# Fitting a nanobody to a Streptomycetaceae DNA gyrase inhibitor

How does a binder grip a surface where greasy and polar groups lie side by side? The target here, a DNA gyrase inhibitor from Streptomycetaceae, offers a site built from helices, strands and loops. Aromatic rings, alanines and prolines sit among charged side chains and backbone groups. Covering the nonpolar parts is generally favorable, but any polar group that loses its water needs a new partner.

Target sequence: MFTVEEIPEFRIAFLRRTGPYGEANGMQMERLKSWAAANGLLSADSAVLGIARDDPARTPPGDCRYDTCLVLPDDTAVRHPEVRAGRIAGGRHAVLTTAHTAEGLAHAWAGLFDGLAARSLTVDTARPVLERYRPAMLAQHLCEICVPVL

Starting nanobody sequence: QVQLQESGGGLVQAGGSLRLSCAASGRIFGFLVNGWYRQAPGKEREFVATIINEENINYADSVKGRFTISRDNAKNTVYLQMNSLKPEDTAVYYCAAAYYSFRANVEDPSVYPYWGQGTQVTVSS

Here is the predicted structure of the unmutated complex.
């Protein structure tokens, strides 16, 4: 069960890891969060994202890119040798809220994609799929999967 | 909805080989992690092998060196090559799939929403 949400274009600060997907992506998320905390950029309104940029089933493992991202206010400067600034295009997303557990996330991906097929919604492949972590939802042990749709 | 169909099971003598196939069909949005599990009569379902990609493959200790999991991305098909089969390998073999999340323990069967119907492997002495 998902809702459709319009998410405006937004800026990100991100770290990119290139290499096989797995536990190293979680460690990269912790590096991003540590940078954000040290720079006073985490607040009750912050959102952190995980973005798999490549399909690991069809991309050589050494070429797979994973971005760990902090959503930024537009006027925020990024000053770090490895943290980069970027933008995520806005548009419609199918958003599923799920338990913030490994099992919950795995089930949520299946439920969301099965639901998209059942409702004849088309994934917008020009925009990234987002795993979205917001403090208010994490406090309730929840997180979100956002799939762009046309 | 992803649907999985196993094939390649059967009766084989100890020391023999079988190759199981698991074909995925339906609308697939992204990549699937695949696993093989087995269940002998009177026993709980047991992890056999998982594949995320060619550099992230895991096997149960009981099958290491004898079984090989592989994937043909063009055919959306996962294989389990089973060599040096033992009577203890007799079981119904199940293919499983899930969309990958880096938080999931892919050896845990509870993370898999998609399962095949199973294929019987019988190893006679």
């Amino acid at each position: 069960m998902f809702t459709v949400e319009e998410i405006p274009e937004f800026r990100i600060a991100f770290l990119r890891r290139t290499g096989p997907y797995g536990e190293a992506n979680g460690m990269q998320m912790e590096r991003l969060k540590s940078w954000a905390a040290a720079n006073g950029l985490l607040s009750a309104d912050s959102a952190v994202l995980g973005i798999a940029r490549d399909d690991p089933a069809r991309t050589p493992p050494g070429d797979c890119r994973y971005d760990t991202c902090l959503v930024l206010p537009d006027d925020t400067a990024v000053r770090h040798p490895e943290v980069r600034a970027g933008r995520i295009a806005g548009g419609r997303h199918a958003v599923l809220t799920t338990a913030h557990t490994a099992e919950g996330l795995a089930h949520a991906w299946a439920g969301l994609f099965d639901g998209l097929a059942a409702r004849s919604l088309t994934v917008d492949t020009a925009r990234p799929v987002l795993e979205r972590y917001r403090p208010a939802m994490l406090a309730q042990h929840l997180c979100e999967i956002c799939v762009p749709v046309l | 909805q992803v649907q999985l169909q196993e094939s390649g099971g059967g009766l084989v003598q100890a020391g023999g080989s079988l190759r199981l196939s698991c074909a995925a069909s339906g609308r697939i949005f992204g990549f699937l992690v695949n696993g093989w599990y087995r269940q002998a009569p009177g026993k709980e379902r047991e992890f056999v092998a998982t594949i995320i990609n060619e550099e992230n493959i895991n096997y149960a200790d009981s099958v290491k060196g004898r079984f090989t999991i592989s994937r043909d991305n063009a055919k959306n098909t996962v294989y389990l090559q089973m060599n040096s089969l033992k009577p203890e390998d007799t079981a119904v073999y199940y293919c499983a799939a899930a969309y990958y999340s880096f938080r999931a323990n892919v050896e845990d069967p509870s993370v898999y929403p998609y399962w095949g119907q199973g294929t019987q492997v019988t190893v006679s002495s």

Residues are numbered sequentially along each chain, not by an antibody scheme, and the nanobody's binding loops are called CDR1, CDR2 and CDR3. Every structure and binding verdict here is predicted, and none has been measured. Each candidate is made from the working design, the best so far, and compared with it.

## 1. Arginine 103 to threonine

The binder's Arg103, in CDR3, trades a long, positive side chain for a short, neutral one. Its contacts are unknown because the starting design cannot be placed reliably on the target. By the model, this candidate is less likely to bind, and it is set aside. Its placement is also uncertain, so contacts cannot explain the result.

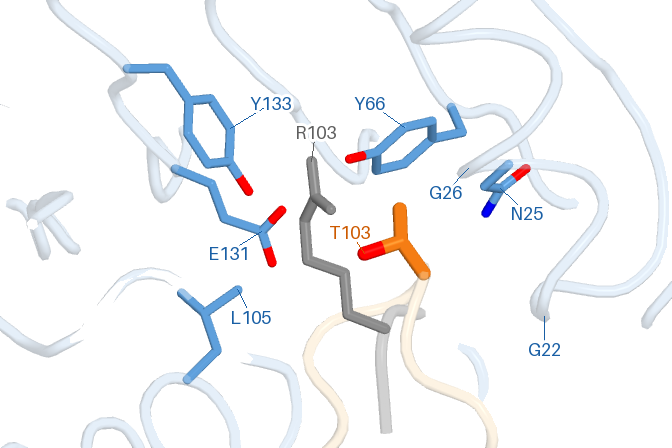
Arginine 103 (gray) to threonine (orange), with target residues in blue, including Asn25, Tyr66 and Glu131. In every panel, a dashed line is a polar contact in that particular model; a bond that most other predictions lack is treated as absent in the text.

## 2. Tyrosine 114 to tryptophan

This mutation enlarges the aromatic side chain at the binder's Tyr114, a CDR3 residue with no established partners yet. The model rates binding as less likely, so tyrosine stays. No trustworthy arrangement of the complex emerges to show why.

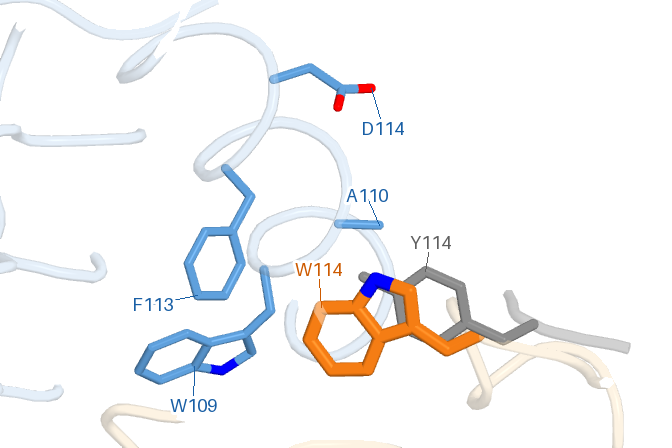
Tyrosine 114 to tryptophan, beside the target's Trp109, Ala110, Phe113 and Asp114.

## 3. Proline 113 to isoleucine

Next door, the binder's Pro113 also has no assignable contacts. Isoleucine keeps the position nonpolar while releasing proline's constraint on the backbone. The candidate comes out less likely to bind in the prediction. Its position on the target is unresolved, leaving the cause open, and the starting sequence remains the working design.

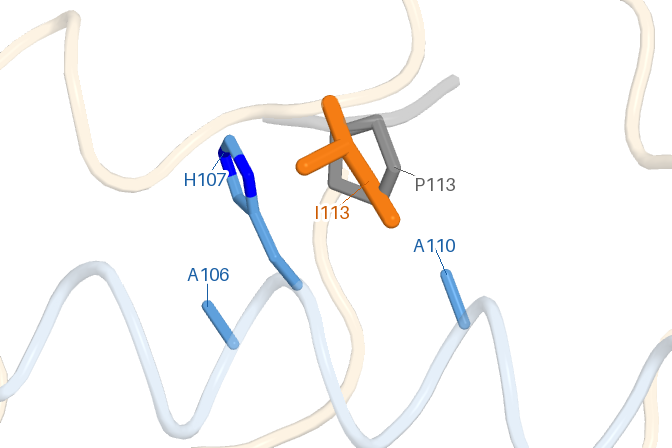
Proline 113 to isoleucine, with the target's Ala106, His107 and Ala110.

## 4. Serine 101 to leucine

The binder's Ser101, a small polar CDR3 residue whose contacts are likewise unknown, becomes larger and hydrophobic. By the model, the candidate is far more likely to bind, and it becomes the working design.

The nanobody now has a credible placement, with Leu101 resting against Ala106 on a target helix. Leucine probably suits that nonpolar surface better than a hydroxyl does. The contact is modest for so large a gain, so the mutation may also help CDR3 adopt a shape that fits.

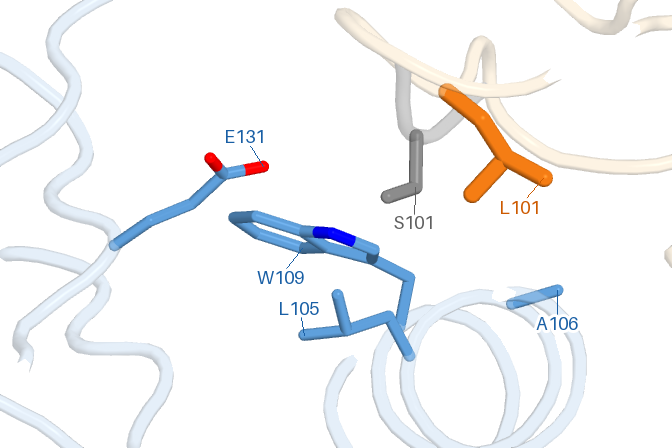
Serine 101 to leucine, with the target's Leu105, Ala106, Trp109 and Glu131.

## 5. Phenylalanine 29 to serine

In CDR1, the binder's Phe29 lies against the target's Phe113, Leu116, Ala117 and Val123. With serine in its place, predicted binding becomes far less likely, and the mutation is dropped. Serine only grazes the target's Phe113, and the binder's Gln1 loses contact with the target's Asp114. This hydrophobic patch appears to need a large nonpolar side chain to cover it.

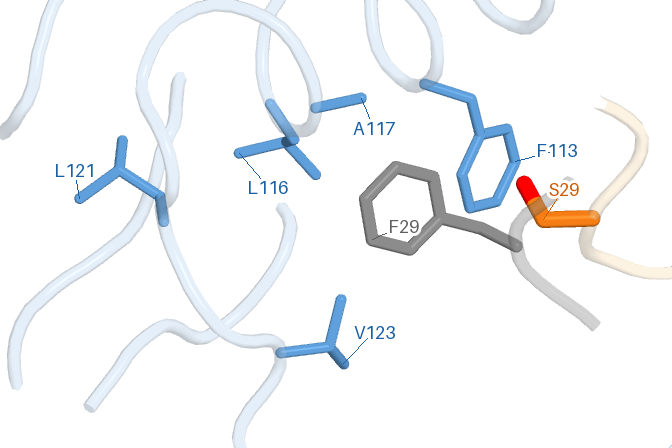
Phenylalanine 29 to serine, among the target's Phe113, Leu116, Ala117 and Val123.

## 6. Tyrosine 100 to glycine

The binder's Tyr100, in CDR3, touches the target's Tyr21 and Pro56 and hydrogen-bonds to the backbone of Tyr21. Glycine removes the entire side chain. The model finds the candidate about as likely to bind, and the working design keeps tyrosine.

Gly100 merely brushes the target's Trp109 and Glu131, while the binder's Tyr99 leaves the target's Ala110. The contacts do not explain this tolerance, a reminder that a convincing interaction may contribute little.

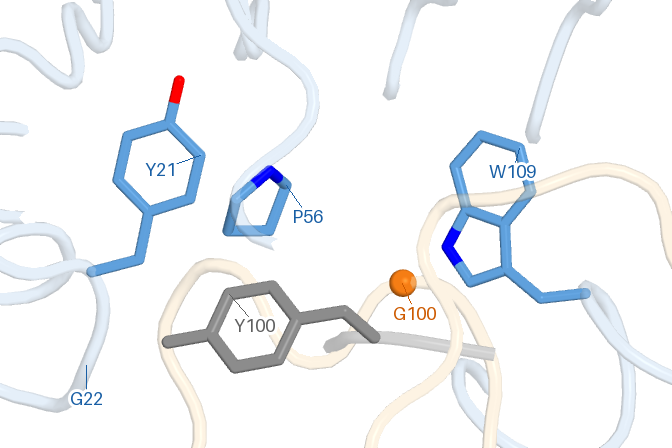
Tyrosine 100 to glycine, with the target's Tyr21, Gly22, Pro56 and Trp109.

## 7. Leucine 101 to phenylalanine

An aromatic ring replaces the binder's Leu101, which contacts the target's Ala106. The modelled likelihood of binding is essentially unchanged, so leucine is retained. Phenylalanine reaches further, across the target's Ala102, Leu105, Ala106 and Trp109. Either hydrophobic residue seems to supply what serine lacks, with no evident reward for the wider contact.

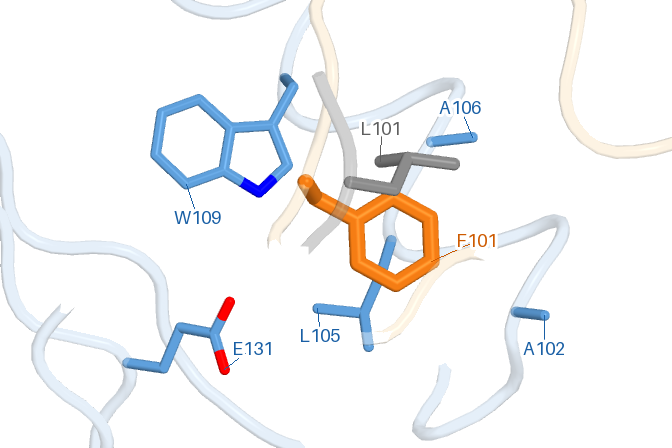
Leucine 101 to phenylalanine, alongside the target's Ala102, Leu105, Ala106 and Trp109.

## 8. Phenylalanine 102 to lysine

The binder's Phe102, in CDR3, nestles among the target's Tyr21, Ala52, Tyr66 and Trp109. Its backbone hydrogen-bonds to the target's Asn25 and to the backbone of Gly22. Lysine makes the nanobody less likely to bind, by the model, and is not kept.

Lys102 lies against the target's Glu131 instead, and the binder's Arg103 loses the target's Asn25. A charged side chain probably fits poorly in the aromatic cluster, and a nearby opposite charge does not seem to compensate.

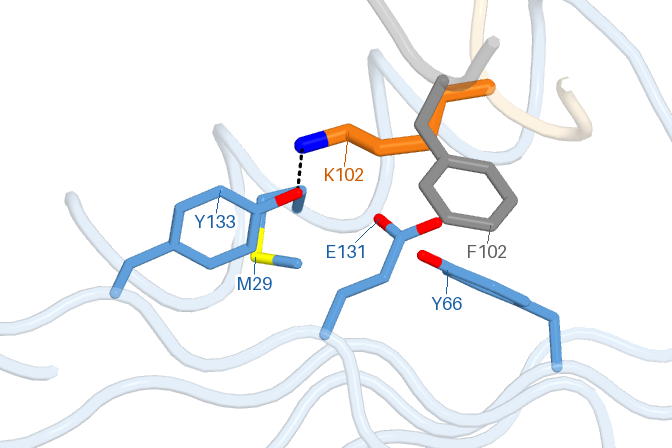
Phenylalanine 102 to lysine, with the old binder laid onto the new pose near the target's Met29, Tyr66, Glu131 and Tyr133.

## 9. Tyrosine 114 to glycine

In the working design, the binder's Tyr114 rests on the target's Ala110 and Asp114 and hydrogen-bonds to that aspartate. Cutting it back to glycine leaves a candidate that the model considers far less likely to bind. It is discarded, and the complex no longer has a dependable geometry. Lost packing, a lost hydrogen bond and a more flexible backbone could all contribute.

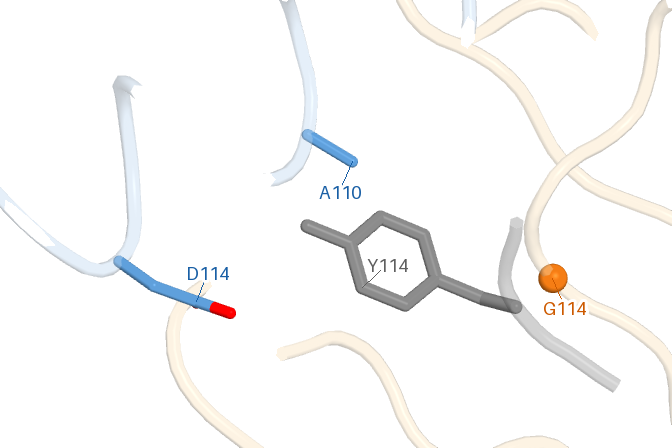
Tyrosine 114 to glycine, beside the target's Ala110 and Asp114.

## 10. Glutamate 55 to histidine

In CDR2, the binder's Glu55 touches Pro61 in a target loop. Histidine removes the negative charge and adds a ring. Binding is predicted to be about as likely as before, and glutamate stays.

His55 contacts the target's Pro60 as well as Pro61. Elsewhere, the binder's Asn53 reaches the target's Ala57, and the binder's Tyr114 gains a hydrogen bond to the target's Ala110 backbone. These additions bring no clear benefit, and the negative charge appears dispensable.

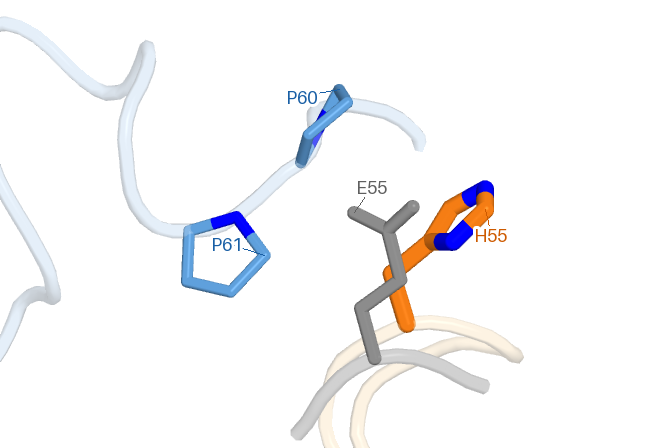
Glutamate 55 to histidine, next to the target's Pro60 and Pro61.

## 11. Tyrosine 99 to methionine

The binder's Tyr99, in CDR3, spans Trp109, Ala110 and Phe113 on a target helix. Methionine offers a flexible nonpolar chain in place of the ring. This candidate is far less likely to bind, according to the model, and goes no further.

Met99 keeps only the target's Phe113, and the binder's Gln1 parts from the target's Asp114. Hydrophobicity alone seems insufficient here, perhaps because a broad, rigid ring covers the helix better.

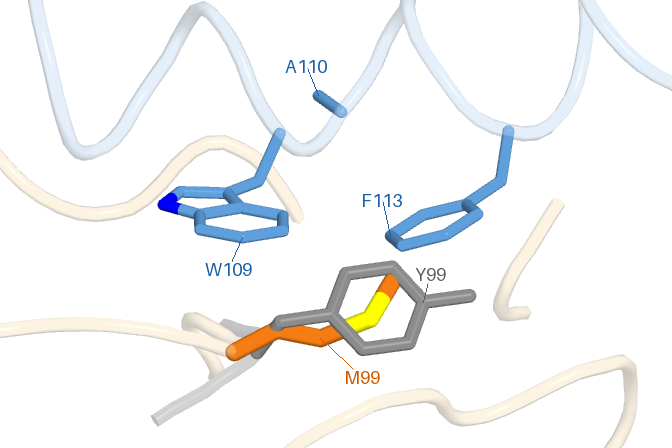
Tyrosine 99 to methionine, with the target's Trp109, Ala110 and Phe113.

## 12. Asparagine 53 to leucine

The binder's Asn53, in CDR2, hydrogen-bonds to the target backbone at Pro56 and Thr59. Leucine is similar in size but nonpolar. The predicted chance of binding falls steeply, so asparagine is retained. The model can no longer settle where the nanobody sits. Since leucine's side chain cannot form hydrogen bonds, the likely cause is the loss of a polar anchor to this loop.

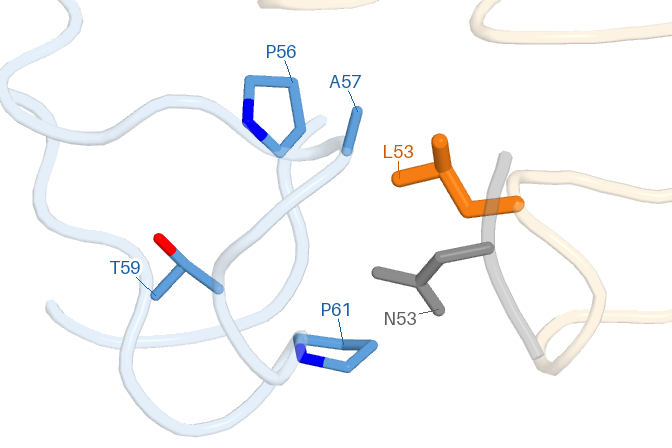
Asparagine 53 to leucine, near the target's Pro56, Ala57, Thr59 and Pro61.

## 13. Proline 113 to leucine

The binder's Pro113 now sits against the target's His107 and Ala110. With leucine there, the model judges binding far less likely, and proline stays. No reliable complex remains to inspect. Isoleucine is also unfavorable in candidate 3, which suggests that proline's compact shape or backbone restraint matters more than nonpolar bulk.

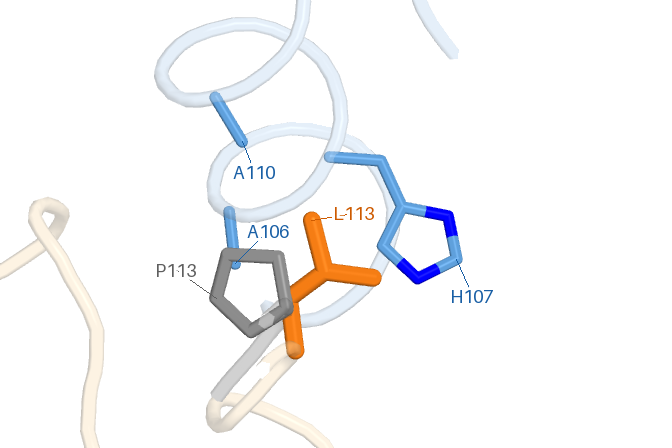
Proline 113 to leucine, with the target's Ala106, His107 and Ala110.

## 14. Tyrosine 114 to leucine

Leucine replaces the ring and hydroxyl with which the binder's Tyr114 meets the target's Ala110 and Asp114. The candidate is computed to be less likely to bind and is not carried forward.

Leu114 makes no consistent contact with the target. The binder's Asn53 and Phe102 gain contacts with the target's Ala57 and Pro56, respectively, but these apparently cannot make up for tyrosine's reach and hydrogen bonding.

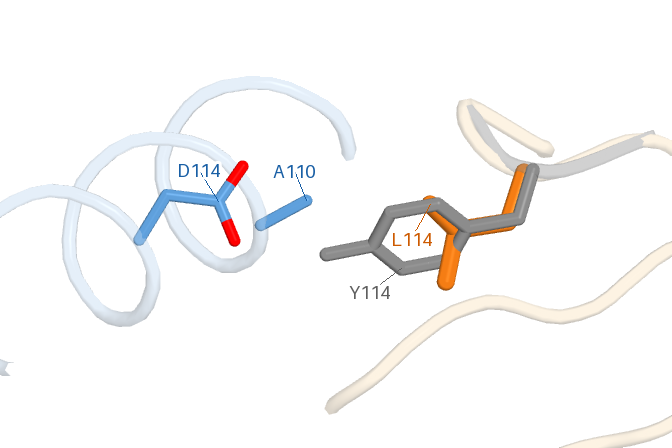
Tyrosine 114 to leucine, shown with the target's Ala110 and Asp114.

## 15. Tyrosine 114 to phenylalanine

This mutation keeps the ring of the binder's Tyr114, which lies on the target's Ala110, and removes only the hydroxyl available to the target's Asp114. By the model, binding is less likely, and the working design stands.

Phe114 still touches Ala110 but loses Asp114. The binder's Gln1, Phe29 and Leu101 also lose the target's Asp114, Val123 and Ala106, respectively. With tryptophan, glycine and leucine also falling short, the position seems to want both tyrosine's shape and its hydroxyl.

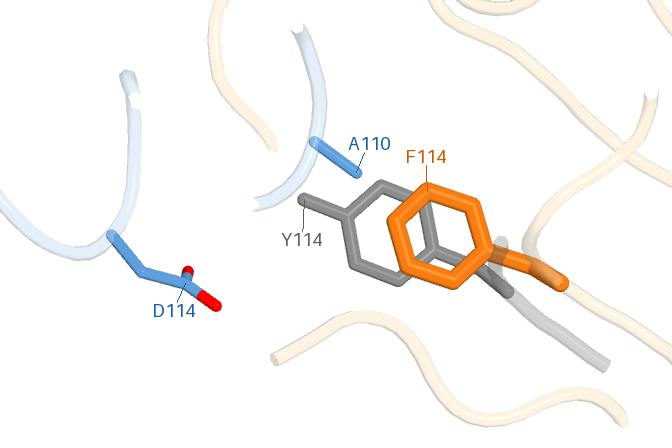
Tyrosine 114 to phenylalanine, next to the target's Ala110 and Asp114.

## 16. Isoleucine 52 to aspartate

The binder's Ile52, in CDR2, makes only glancing contact with the target's Pro56. Aspartate puts a negative charge there. The model makes this candidate far less likely to bind, so it is dropped, and its docking is uncertain.

So light a contact does not explain the loss. Isoleucine may support the shape of CDR2, or a carboxylate may be costly to shield from water here.

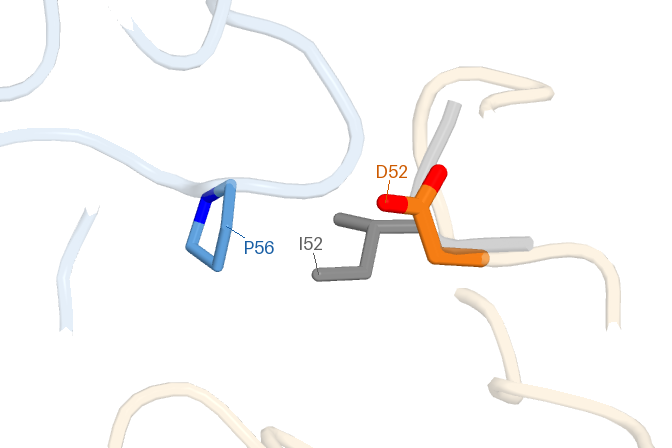
Isoleucine 52 to aspartate, beside the target's Pro56.

## 17. Arginine 103 to threonine

The mutation from candidate 1 returns, now alongside Leu101. Here the binder's Arg103 touches the target's Asn25, Gly26 and Tyr66, forms a salt bridge with Glu131 and hydrogen-bonds to Tyr133. The candidate is more likely to bind, by the model, and becomes the working design.

Thr103 keeps only the target's Asn25 and Tyr66. The binder's Asn53 and Phe102 gain the target's Ala57 and Val129, respectively, and the binder's Tyr114 adds a hydrogen bond to the target's Ala110 backbone. The binder's Leu101 leaves the target's Ala106.

A shorter side chain may let the interface settle more comfortably, but apparently only once Leu101 has helped establish the fit. The same mutation has opposite outcomes in backgrounds that differ only at position 101.

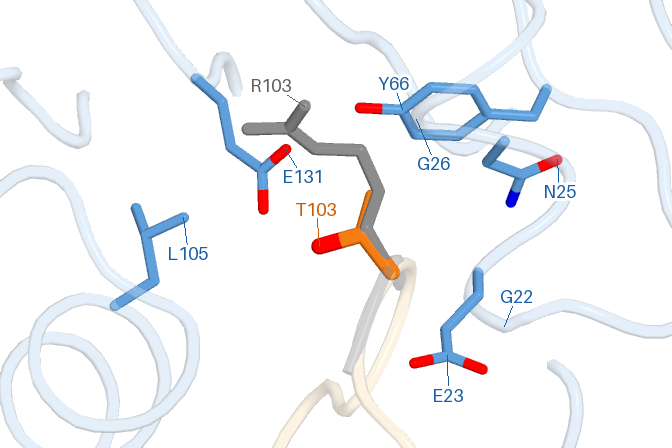
Arginine 103 to threonine, with target residues including Asn25, Gly26, Tyr66 and Glu131.

## 18. Phenylalanine 102 to alanine

The binder's Phe102 now contacts the target's Tyr21, Ala52, Tyr66 and Val129, while its backbone bonds to Gly22 and Asn25. Trimming it to alanine makes predicted binding far less likely, and phenylalanine is kept.

Ala102 preserves the backbone hydrogen bonds and still touches the target's Tyr21 and Tyr66, but misses Ala52 and Val129. The binder's Asn53 and Tyr114 lose their bonds to the target backbone at Thr59 and Ala110, and the binder's Tyr100 leaves the target's Phe113. The ring probably fills this hollow and steadies the surrounding interface.

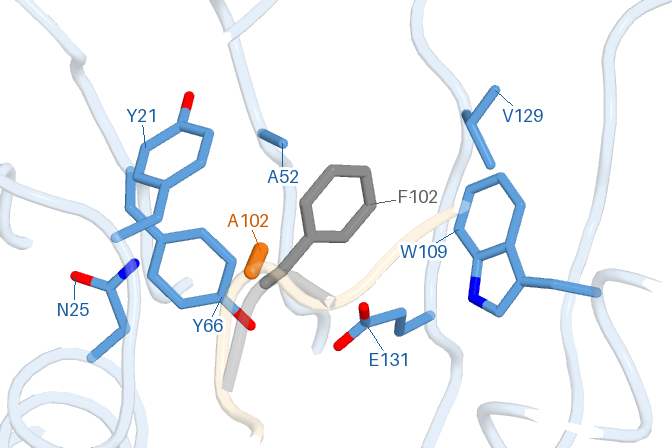
Phenylalanine 102 to alanine, among the target's Tyr21, Ala52, Tyr66 and Val129.

## What this target wants from a binder

The best design overall is candidate 17, which carries serine 101 to leucine and arginine 103 to threonine. By the model, it is far more likely to bind than the starting nanobody, although confidence in its predicted interface is only moderate.

Final nanobody sequence: QVQLQESGGGLVQAGGSLRLSCAASGRIFGFLVNGWYRQAPGKEREFVATIINEENINYADSVKGRFTISRDNAKNTVYLQMNSLKPEDTAVYYCAAAYYLFTANVEDPSVYPYWGQGTQVTVSS

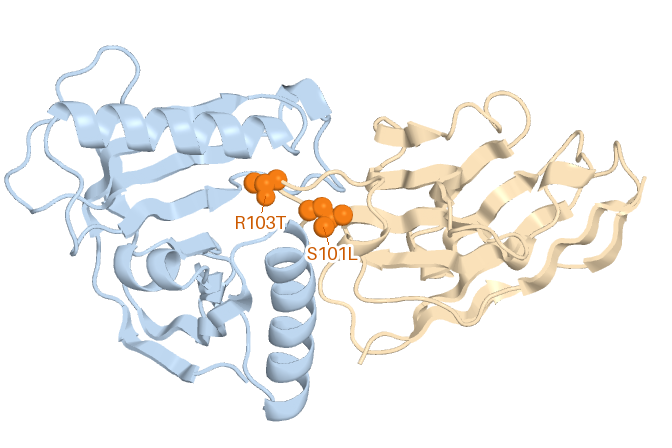
The final complex, with the target in pale blue, the binder in pale orange and the mutated side chains, Leu101 and Thr103, as orange spheres.

The predictions favor aromatic rings on the target's nonpolar patches. The binder's Phe29 covers the target's Phe113, Ala117 and Val123, its Tyr99 lies along the helix bearing the target's Trp109, and its Phe102 fits between the target's Tyr21 and Tyr66. They also favor well-placed polar groups: the binder's Asn53 for the target's loop backbone, and the binder's Tyr114 for the target's Asp114.

Around these anchors, the model prefers a binder that keeps Ile52 and Pro113 and has leucine or phenylalanine at 101, even though Leu101 makes no steady target contact in the final complex. With that leucine present, it prefers threonine to arginine at 103. Binder positions 55 and 100 tolerate the one substitution tried at each.

The predictions argue against replacing the anchoring rings with small or flexible side chains, putting aspartate at 52 or lysine at 102, and removing the hydrogen-bonding groups at 53 and 114. They do not reliably reward extra contacts, and whether they favor a mutation can depend on the design that receives it.